Mutating a minibinder against a TerD family protein

The target is a TerD family protein from Actinomycetes.

Target sequence: RTTPRPPRPPTRRTTTRSSPRAATPPPGPGYPPPGPGYPPPPGPGGQYPPPGQPQGFQQPGQPVAPPPQQPPAEVSLSKDRPVSLTKGQRVTLRKEGGTALTFVKMGLGWDPVKSRGMFGNRTVDVDLDASVVLFADTNPVDVAYYGQLTSKDGSIRHQGDNLTGEGEGDDEVILVDLTRIPAHVSTLVFIVTSYKGHTFEQIQNAFCRLVDGSNNAELARYTMAGGMPFTAMAMAKVFRVGNDWKMQALGEGFAAKHPGEAMPHLGRFLQHG

Starting binder sequence: MTLEERLRAAEQMVRAYGLFYGPERFSVVVEDGEVKLIYRRPDGTEVTFSSPEELDEEMVRVYREQ

The two are predicted to dock like this:
């Protein structure tokens, strides 16, 4: 990346953010139905082919096999290199040795698509806001976003685009203390919204990445293809399974210019299979 | 959509925006078989909308100005 990503427009950030701390109680029930599941992935011993195996070749008389390029449903975190997630893949939030992660950062970033002008490239003014919605089962109970930087329980903190250090290139960072998330909160859904109405057709290299907050090591990254005609995206979810937290790459677009407008689209991600 | 379905959808929407701005800012009422959504601005004025889309447009405007 050769140029810094432009900051959010000053008018929006500098003019109206003087009092973001008016917290309120969560709403009652009445959330839309959960979204559809995707096909169950194979387990950890599932037979994803090794890299480089030819695709599409089958011998006569054999059953039709699933396409060999399907990724495993779940991949393991490694201490040596970040995992590149594809849409729908999951990781368990444990270090390679089995120790549960406790404090993580979700870094989110994007680049605008450059267009050529008379005197070189020009950048479309695209700015996305990152938000997280906290759910108790299917019921949304809290948020963190630029208008309320900290969840009511204090476990989630939106840092905005001013963060420095490890994870250069993040446009927004959301801090998550997994040990402080209330027991009734089962799912976090991370979304980005284009409040100016630009679509992901004008954005490339949108990503979310999981960072170990204890040492700032990148553990996993999901980068999505651009060119989608949506103003919002559910990037990832973080959810409980037994005594563990898992993260799943989503990459699902929809129309929303406000994270509240995104709410009807999130129910489909709340069934984890 | 039935009246019950429209009311449920409006309540979900109002609850969602209540997470961002405070639940006291929003209400849903039924008036002559019509579902209305109420937004109470910080300056004390109320605006009534006849459709979820109108409330969404107002909240986007509020979001962009803050």
């Amino acid at each position: 990346r050769t140029t810094p990503r432009p900051p959010r427009p000053p008018t929006r950030r500098t003019t109206t953010r003087s009092s973001p701390r008016a917290a309120t109680p969560p709403p009652g029930p009445g959330y839309p139905p959960p979204g559809p599941g995707y096909p169950p992935p194979p387990g950890p011993g599932g037979q994803y082919p090794p890299p480089g195996q030819p695709q599409g070749f089958q011998q006569p008389g054999q059953p039709v096999a699933p396409p060999p390029q399907q990724p495993p449903a779940e991949v393991s975190l490694s201490k040596d290199r970040p995992v590149s997630l594809t849409k729908g893949q999951r990781v368990t939030l444990r270090k390679e040795g089995g120790t549960a992660l406790t404090f993580v950062k979700m870094g989110l970033g994007w680049d605008p698509v450059k267009s050529r002008g008379m005197f070189g490239n020009r950048t479309v003014d695209v700015d996305l806001d990152a938000s997280v919605v906290l759910f108790a089962d299917t019921n949304p109970v809290d948020v963190a976003y630029y208008g309320q930087l900290t969840s009511k329980d204090g476990s989630i903190r939106h840092q905005g685009d001013n963060l420095t250090g490890e994870g250069e290139g993040d446009d927004e960072v959301i801090l998550v203390d997994l040990t402080r998330i209330p027991a009734h909160v089962s799912t976090l859904v991370f979304i980005v919204t284009s409040y100016k109405g630009h679509t992901f057709e004008q954005i490339q290299n949108a990503f979310c990445r999981l960072v170990d907050g204890s040492n700032n090591a990148e553990l996993a990254r999901y980068t999505m293809a651009g060119g989608m005609p949506f103003t919002a995206m559910a990037m990832a979810k973080v959810f409980r399974v037994g005594n563990d937290w898992k993260m799943q790459a989503l990459g699902e677009g929809f129309a929303a210019k406000h994270p509240g407008e995104a709410m009807p689209h999130l129910g489909r991600f709340l069934q984890h299979g | 959509m039935t009246l019950e379905e429209r009311l449920r959808a409006a309540e979900q929407m109002v609850r969602a925006y209540g997470l961002f701005y405070g639940p006291e800012r929003f209400s849903v009422v039924v008036e002559d078989g019509e579902v209305k959504l109420i937004y109470r601005r910080p300056d004390g004025t109320e605006v009534t909308f006849s459709s979820p889309e109108e409330l969404d447009e107002e909240m986007v405007r509020v979001y962009r100005e803050q």

All structures and binding effects here are computed, not measured.

What does S27R do in the binder's first strand? Predicted affinity is essentially unchanged. Neither serine nor arginine makes steady contact with the target, so the new charge has no evident partner. The starting design remains the baseline.

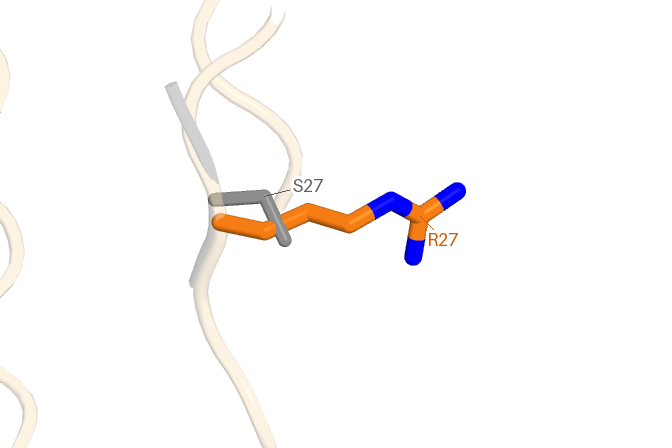
S27R is shown with the old side chain in gray and the new one in orange; target residues, blue in these close-ups, are too distant to appear. The close-ups each come from a single predicted structure, whose polar contacts are dashed; the discussion ignores those that don't recur across predictions.

How do R15V, M59E and Y63F fare together? The binder is far less likely to bind, by the model, and they are dropped. No reliable pose emerges. Binder Arg15 and Met59 only graze the target, but Tyr63 in helix 2 hydrogen-bonds to target Asp129 and lies against its Tyr145, Tyr195, His258 and Pro259. Phenylalanine lacks the hydroxyl for that bond, though the blame cannot be assigned to one mutation.

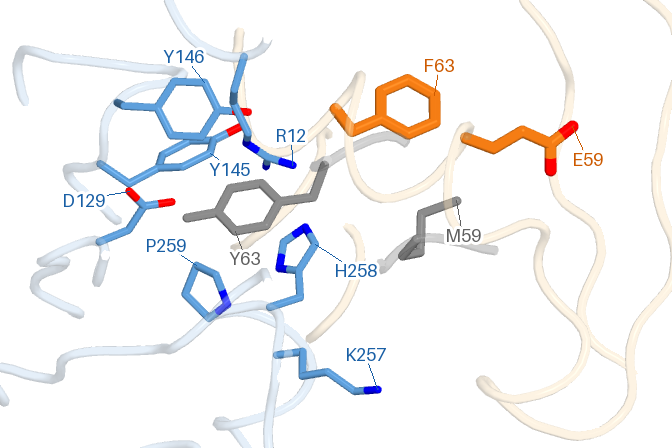
Y63F and M59E are laid onto the earlier pose near target Asp129, Tyr145 and His258.

What follows from M13Q in helix 1? The modelled interface improves, and this becomes the baseline. The pose shifts, but neither methionine nor glutamine steadily touches the target, so the contacts do not explain the gain.

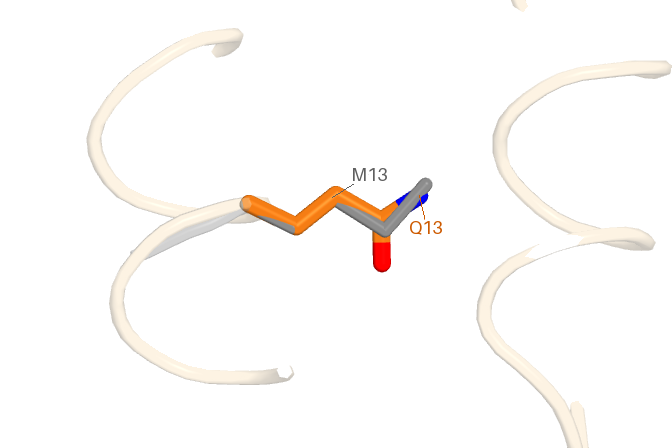
M13Q is shown with the old binder laid onto the new pose and no target residue close enough to draw.

What about E4Y, F20D, R64L and E65I? Predicted affinity falls steeply, no dependable pose is found, and the baseline stands. Binder Phe20 in helix 1 sits among target Val143, Tyr145, His258, Pro259, Gly260 and Met263. Putting a charged aspartate in this largely nonpolar pocket is a plausible cause. Binder Arg64 also gives up the side chain that hydrogen-bonds to target Tyr195's backbone, while positions 4 and 65 have no steady contacts to lose.

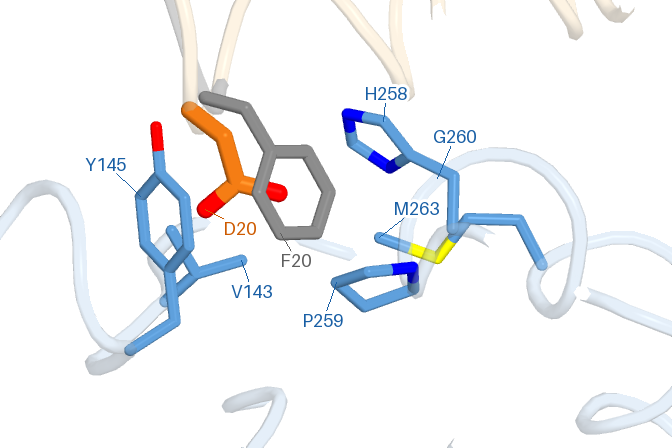
F20D is laid onto the earlier pose among target Val143, Tyr145, Pro259 and Met263.

How does the binder respond to E24Y and P42D in its loops, with E65W in helix 2? It is expected to be a much weaker binder, so the set is discarded. The pose moves, yet none of these positions holds a contact before or after, leaving the loss unexplained.

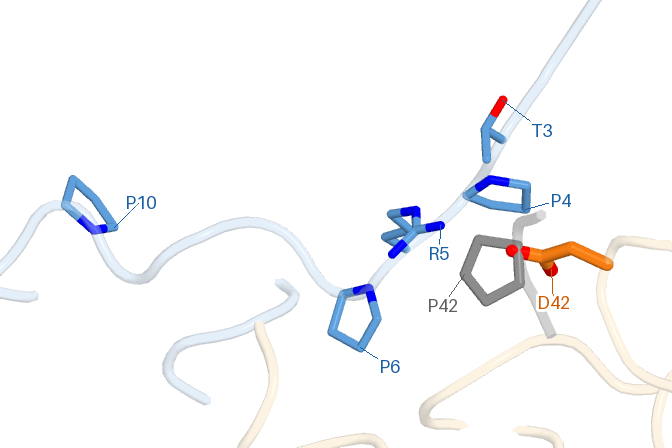
P42D is shown near target Thr3, Pro4, Arg5, Pro6 and Pro10.

What happens with L19R in helix 1? The modelled interface deteriorates severely, with no trustworthy pose, and leucine stays. Binder Leu19 rests on target Pro140, Val141 and Val143. Since this mutation comes alone, it suggests that the hydrophobic patch accommodates a charged side chain poorly.

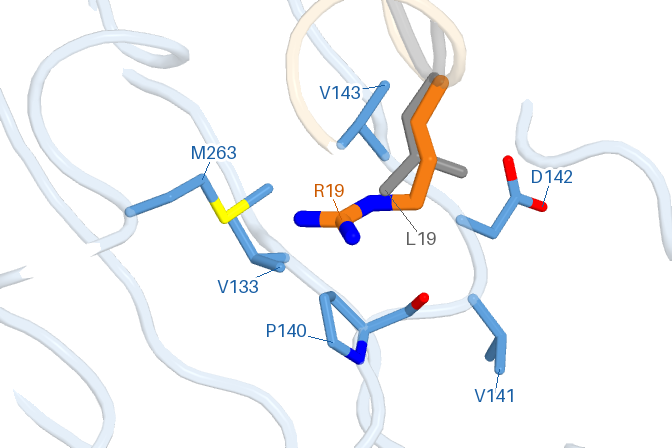
L19R is laid onto the earlier pose beside target Pro140, Val141 and Val143.

Where do Q12E, D56N and V60L lead? Predicted affinity rises, and all three enter the baseline. In helix 2, binder Asn56 still touches target Glu261, without the like charge that aspartate brought. The larger Leu60 reaches target Tyr195 as well as Lys257. In the shifted pose, binder Glu12 meets target Pro264, and binder Gln13 now hydrogen-bonds to target Gly260's backbone. Less repulsion and fuller packing may both help, but the trial does not separate them.

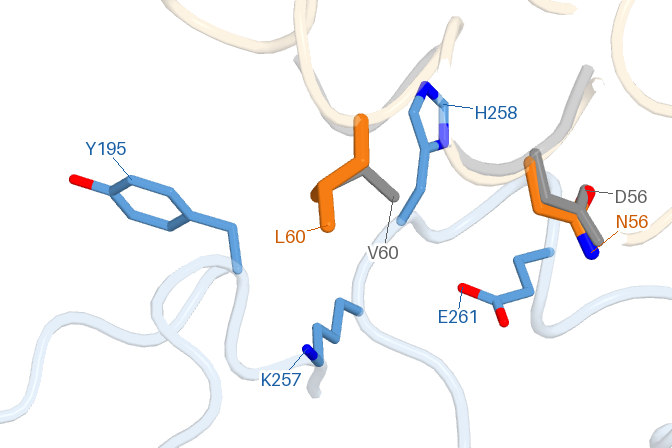
V60L and D56N are shown with target Tyr195, Lys257, His258 and Glu261.

What is the effect of E12M, E46V and Y63L? The binder is about as likely to bind, by the model, and the baseline is retained. Binder Met12 keeps the contact with target Pro264, and position 46 stays out of contact. Binder Leu63 touches only target His258, losing the bond to Asp129, while binder Arg64 regains a backbone hydrogen bond to target Tyr195. Tyrosine at 63 therefore seems dispensable in this combination.

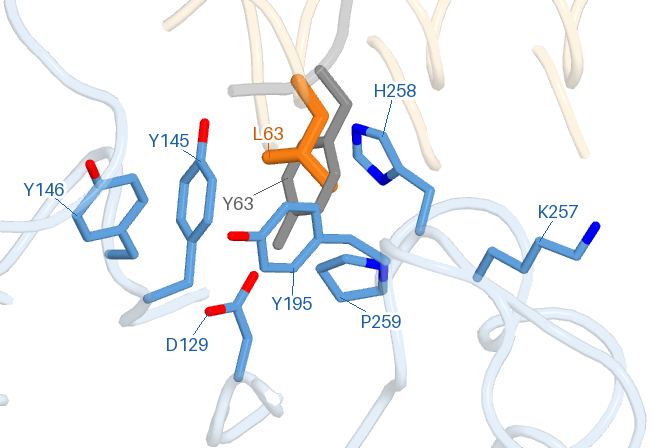
Y63L is shown near target Asp129, Tyr145, Tyr195 and His258.

How do Y21D, N56A, Y63F and R64N perform? A far weaker binder is expected, without a credible pose, and none is kept. In the baseline, binder Tyr21 hydrogen-bonds to target His258, Asn56 touches target Glu261, Tyr63 bonds to target Asp129, and Arg64 forms salt bridges with target Asp127 and Asp129. Stripping these polar groups together may be too much, especially as aspartate adds negative charge.

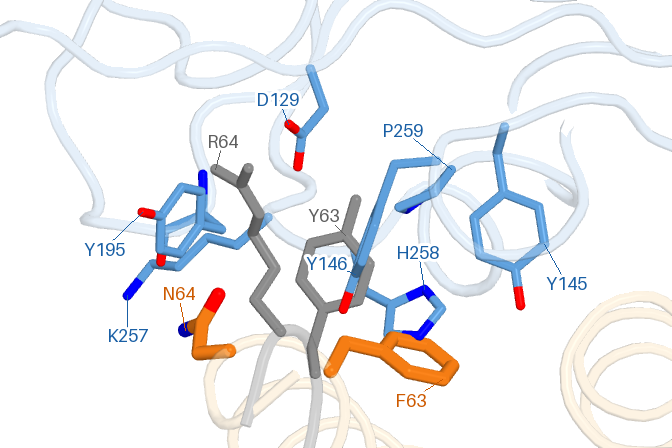
Y63F and R64N are laid onto the earlier pose near target Asp129, Tyr146 and Tyr195.

What comes of E12F, F20M, S50D and Y63R? The design is more likely to bind, by the model, and becomes the baseline. Binder Phe12 spreads over target Pro140, Met263 and Pro264, a nonpolar surface suited to a ring. Binder Met20 occupies much of phenylalanine's pocket and preserves the backbone hydrogen bond to target Tyr145. Binder Arg63 makes a salt bridge with target Asp129, while Asp50 makes no steady contact. The pose shifts, adding hydrogen bonds from binder Arg15, Leu19 and Tyr21 to target Asn139, Lys152 and Tyr146, respectively. No mutation can claim the gain alone.

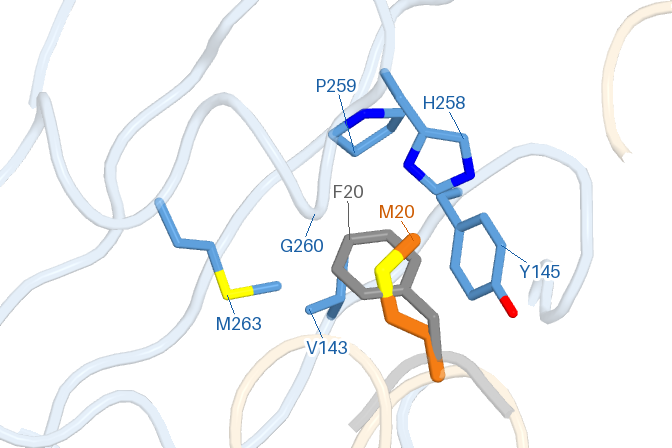
F20M is shown among target Tyr145, His258, Pro259 and Met263.

What do E5W, M20S, E53K and Q66A do? Predicted affinity falls sharply, no convincing pose remains, and they are set aside. Of these binder residues, only Met20 has substantial target contacts. Small, polar serine would leave its pocket underfilled, a likely though unisolated cause.

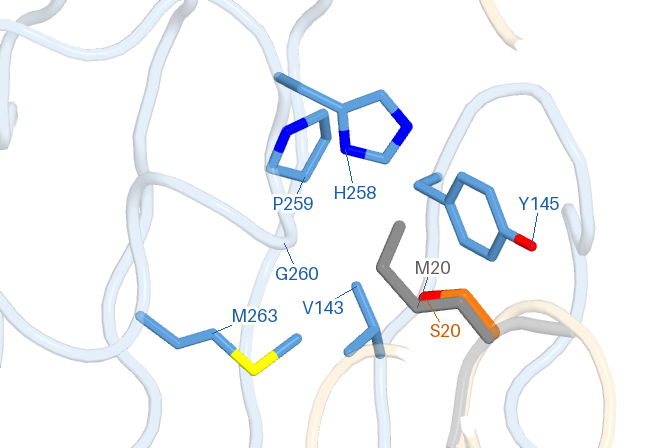
M20S is laid onto the earlier pose among target Tyr145, His258, Pro259 and Met263.

How does Y17N in helix 1 turn out? The modelled interface deteriorates greatly, so tyrosine is retained. Its ring covers target His258 and Gly260, which the shorter asparagine hardly reaches. The pose shifts and binder Met20 also loses target His258, suggesting that the ring helps seat the helix.

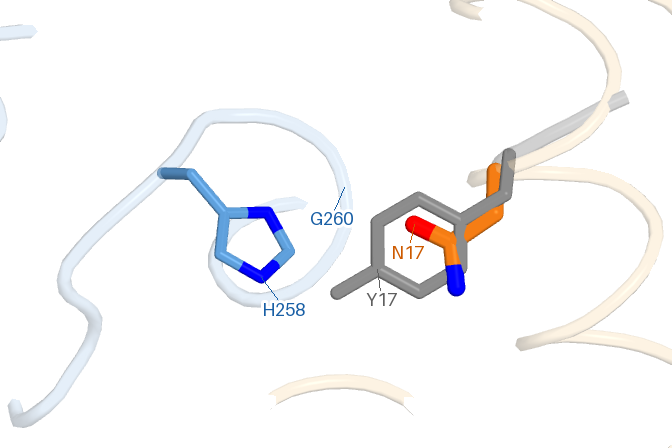
Y17N is shown beside target His258 and Gly260, with the old binder laid onto the new pose.

What results from Q13R, T48V, L60V and R63Y? The variant is expected to be a much weaker binder, and the baseline holds. Binder Arg13 lacks glutamine's hydrogen bond to target Gly260, and Val60 trades target Tyr195 and Lys257 for His258. Binder Tyr63 replaces the salt bridge to target Asp129 with a hydrogen bond, and position 48 makes no contact. Residues that served in the starting design need not suit this one.

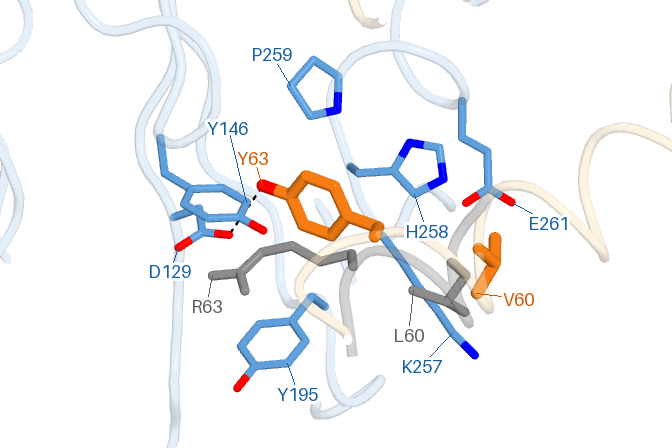
R63Y and L60V are shown near target Asp129, Tyr195, Lys257 and His258.

What about E5L, R8M, Y21W and M59T? Binding becomes far less likely, by the model, and none carries forward. Binder Trp21 still lies against target His258 but loses tyrosine's hydrogen bonds to it and to target Tyr146. Binder Thr59 gains a bond to target His258, apparently too little compensation, while positions 5 and 8 stay clear of the target.

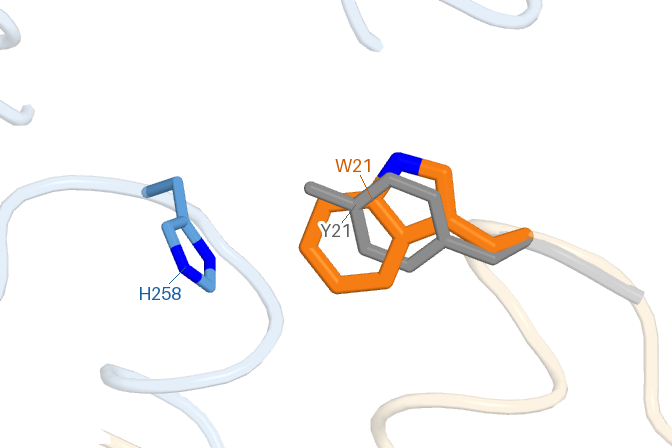
Y21W is shown beside target His258, with the old binder laid onto the new pose.

How do F12Y, Q13M and R63Q affect the design? Predicted affinity falls a long way, and the baseline stays. Binder Tyr12 keeps the ring's contacts and adds a hydrogen bond to target Met263's backbone. However, binder Met13 loses the bond to target Gly260, and neutral Gln63 bonds to target Tyr146 instead of pairing with Asp129. These losses may outweigh the additions.

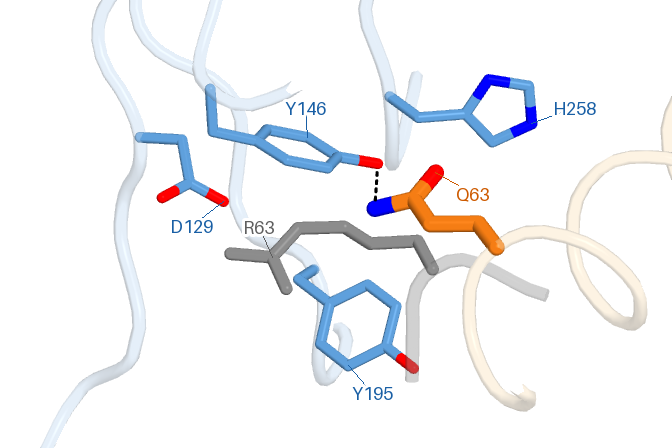
R63Q is shown with target Asp129, Tyr146, Tyr195 and His258.

What does P52A do in helix 2? The modelled interface is about as good as before, and the mutation is not adopted. Neither residue steadily contacts the target. The pose shifts and binder Arg15 loses its hydrogen bond to target Asn139, so that bond seems nonessential.

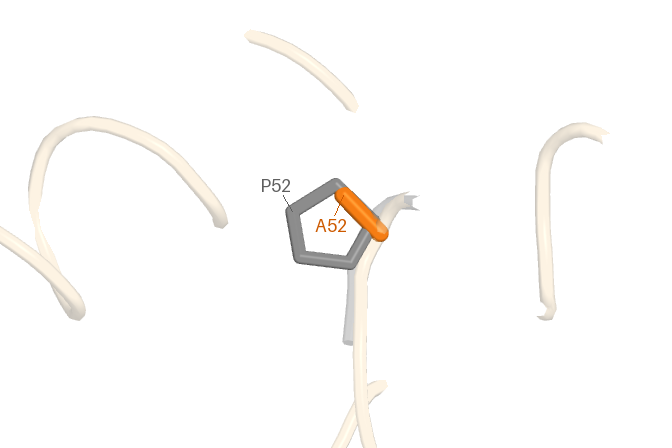
P52A is shown with the old binder laid onto the new pose and no target residue within drawing range.

Where do F12E, Q13R, L60M and R63Y leave the binder? It is expected to be far weaker, and the baseline is kept. Binder Glu12 gives up target Pro140 and Met263, Arg13 loses the bond to target Gly260, and Tyr63 forfeits the salt bridge. Binder Met60 keeps leucine's contacts and adds target His258. As in several other poor variants, binder Met20 slips away from target Met263, which may signal a less favorable seating.

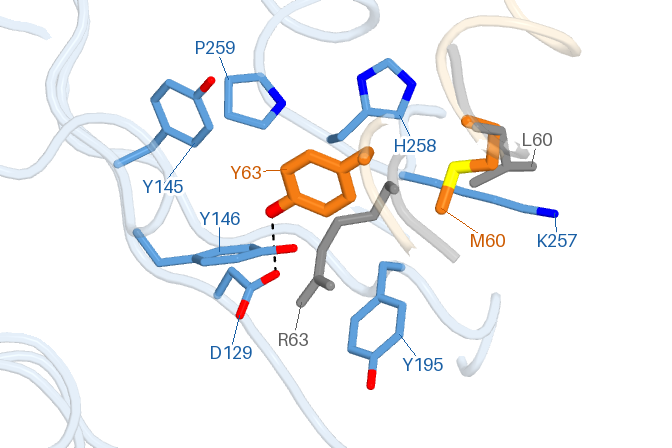
R63Y and L60M are shown near target Asp129, Tyr195 and Lys257, with the old binder laid onto the new pose.

What is the outcome of E5D, R6M and L19E? The modelled interface deteriorates drastically, leaving no reliable pose, and they are dropped. Binder positions 5 and 6 have no steady contacts, whereas Leu19 covers target Pro140 and Val141. Together with L19R, this suggests that the patch disfavors either charge.

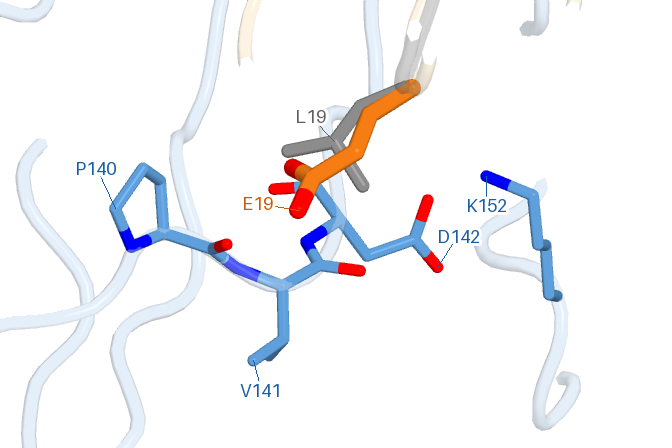
L19E is laid onto the earlier pose near target Pro140, Val141, Asp142 and Lys152.

The best design overall carries Q12F, M13Q, F20M, S50D, D56N, V60L and Y63R relative to the start. It is far more likely to bind, by the model, and its interface is predicted with confidence.

Final binder sequence: MTLEERLRAAEFQVRAYGLMYGPERFSVVVEDGEVKLIYRRPDGTEVTFDSPEELNEEMLRVRREQ

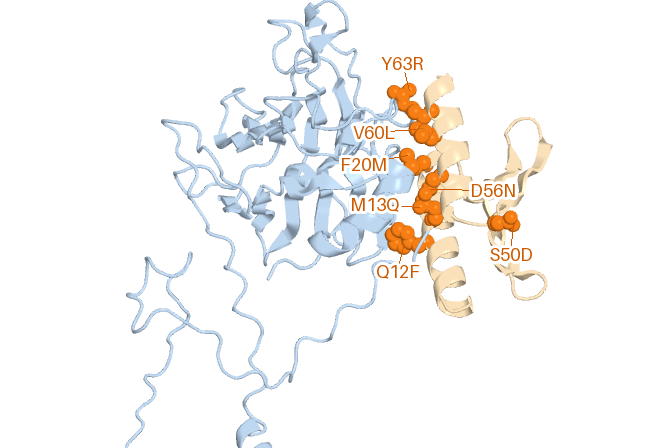
The final complex shows the target in pale blue, the binder in pale orange and the side chains that differ from the start as orange spheres.

On binder helix 1, the predictions favor leucine at 19 against target Pro140 and Val141, and tyrosine at 17 over target His258 and Gly260. These have the clearest support, from single mutations. They also favor a large nonpolar residue at 20 between target Tyr145, Pro259 and Met263, phenylalanine at 12 near target Pro264, glutamine at 13 for target Gly260's backbone, and tyrosine at 21 for hydrogen bonds to target Tyr146 and His258.

On helix 2, where the evidence comes from combined mutations, they favor neutral asparagine at 56 beside target Glu261, leucine at 60, and arginines at 63 and 64 near target Asp129 and Tyr195. They disfavor charge at 19, small polar residues at 17 or 20, and removing several polar contacts at once. Positions away from the interface are not automatically safe to change.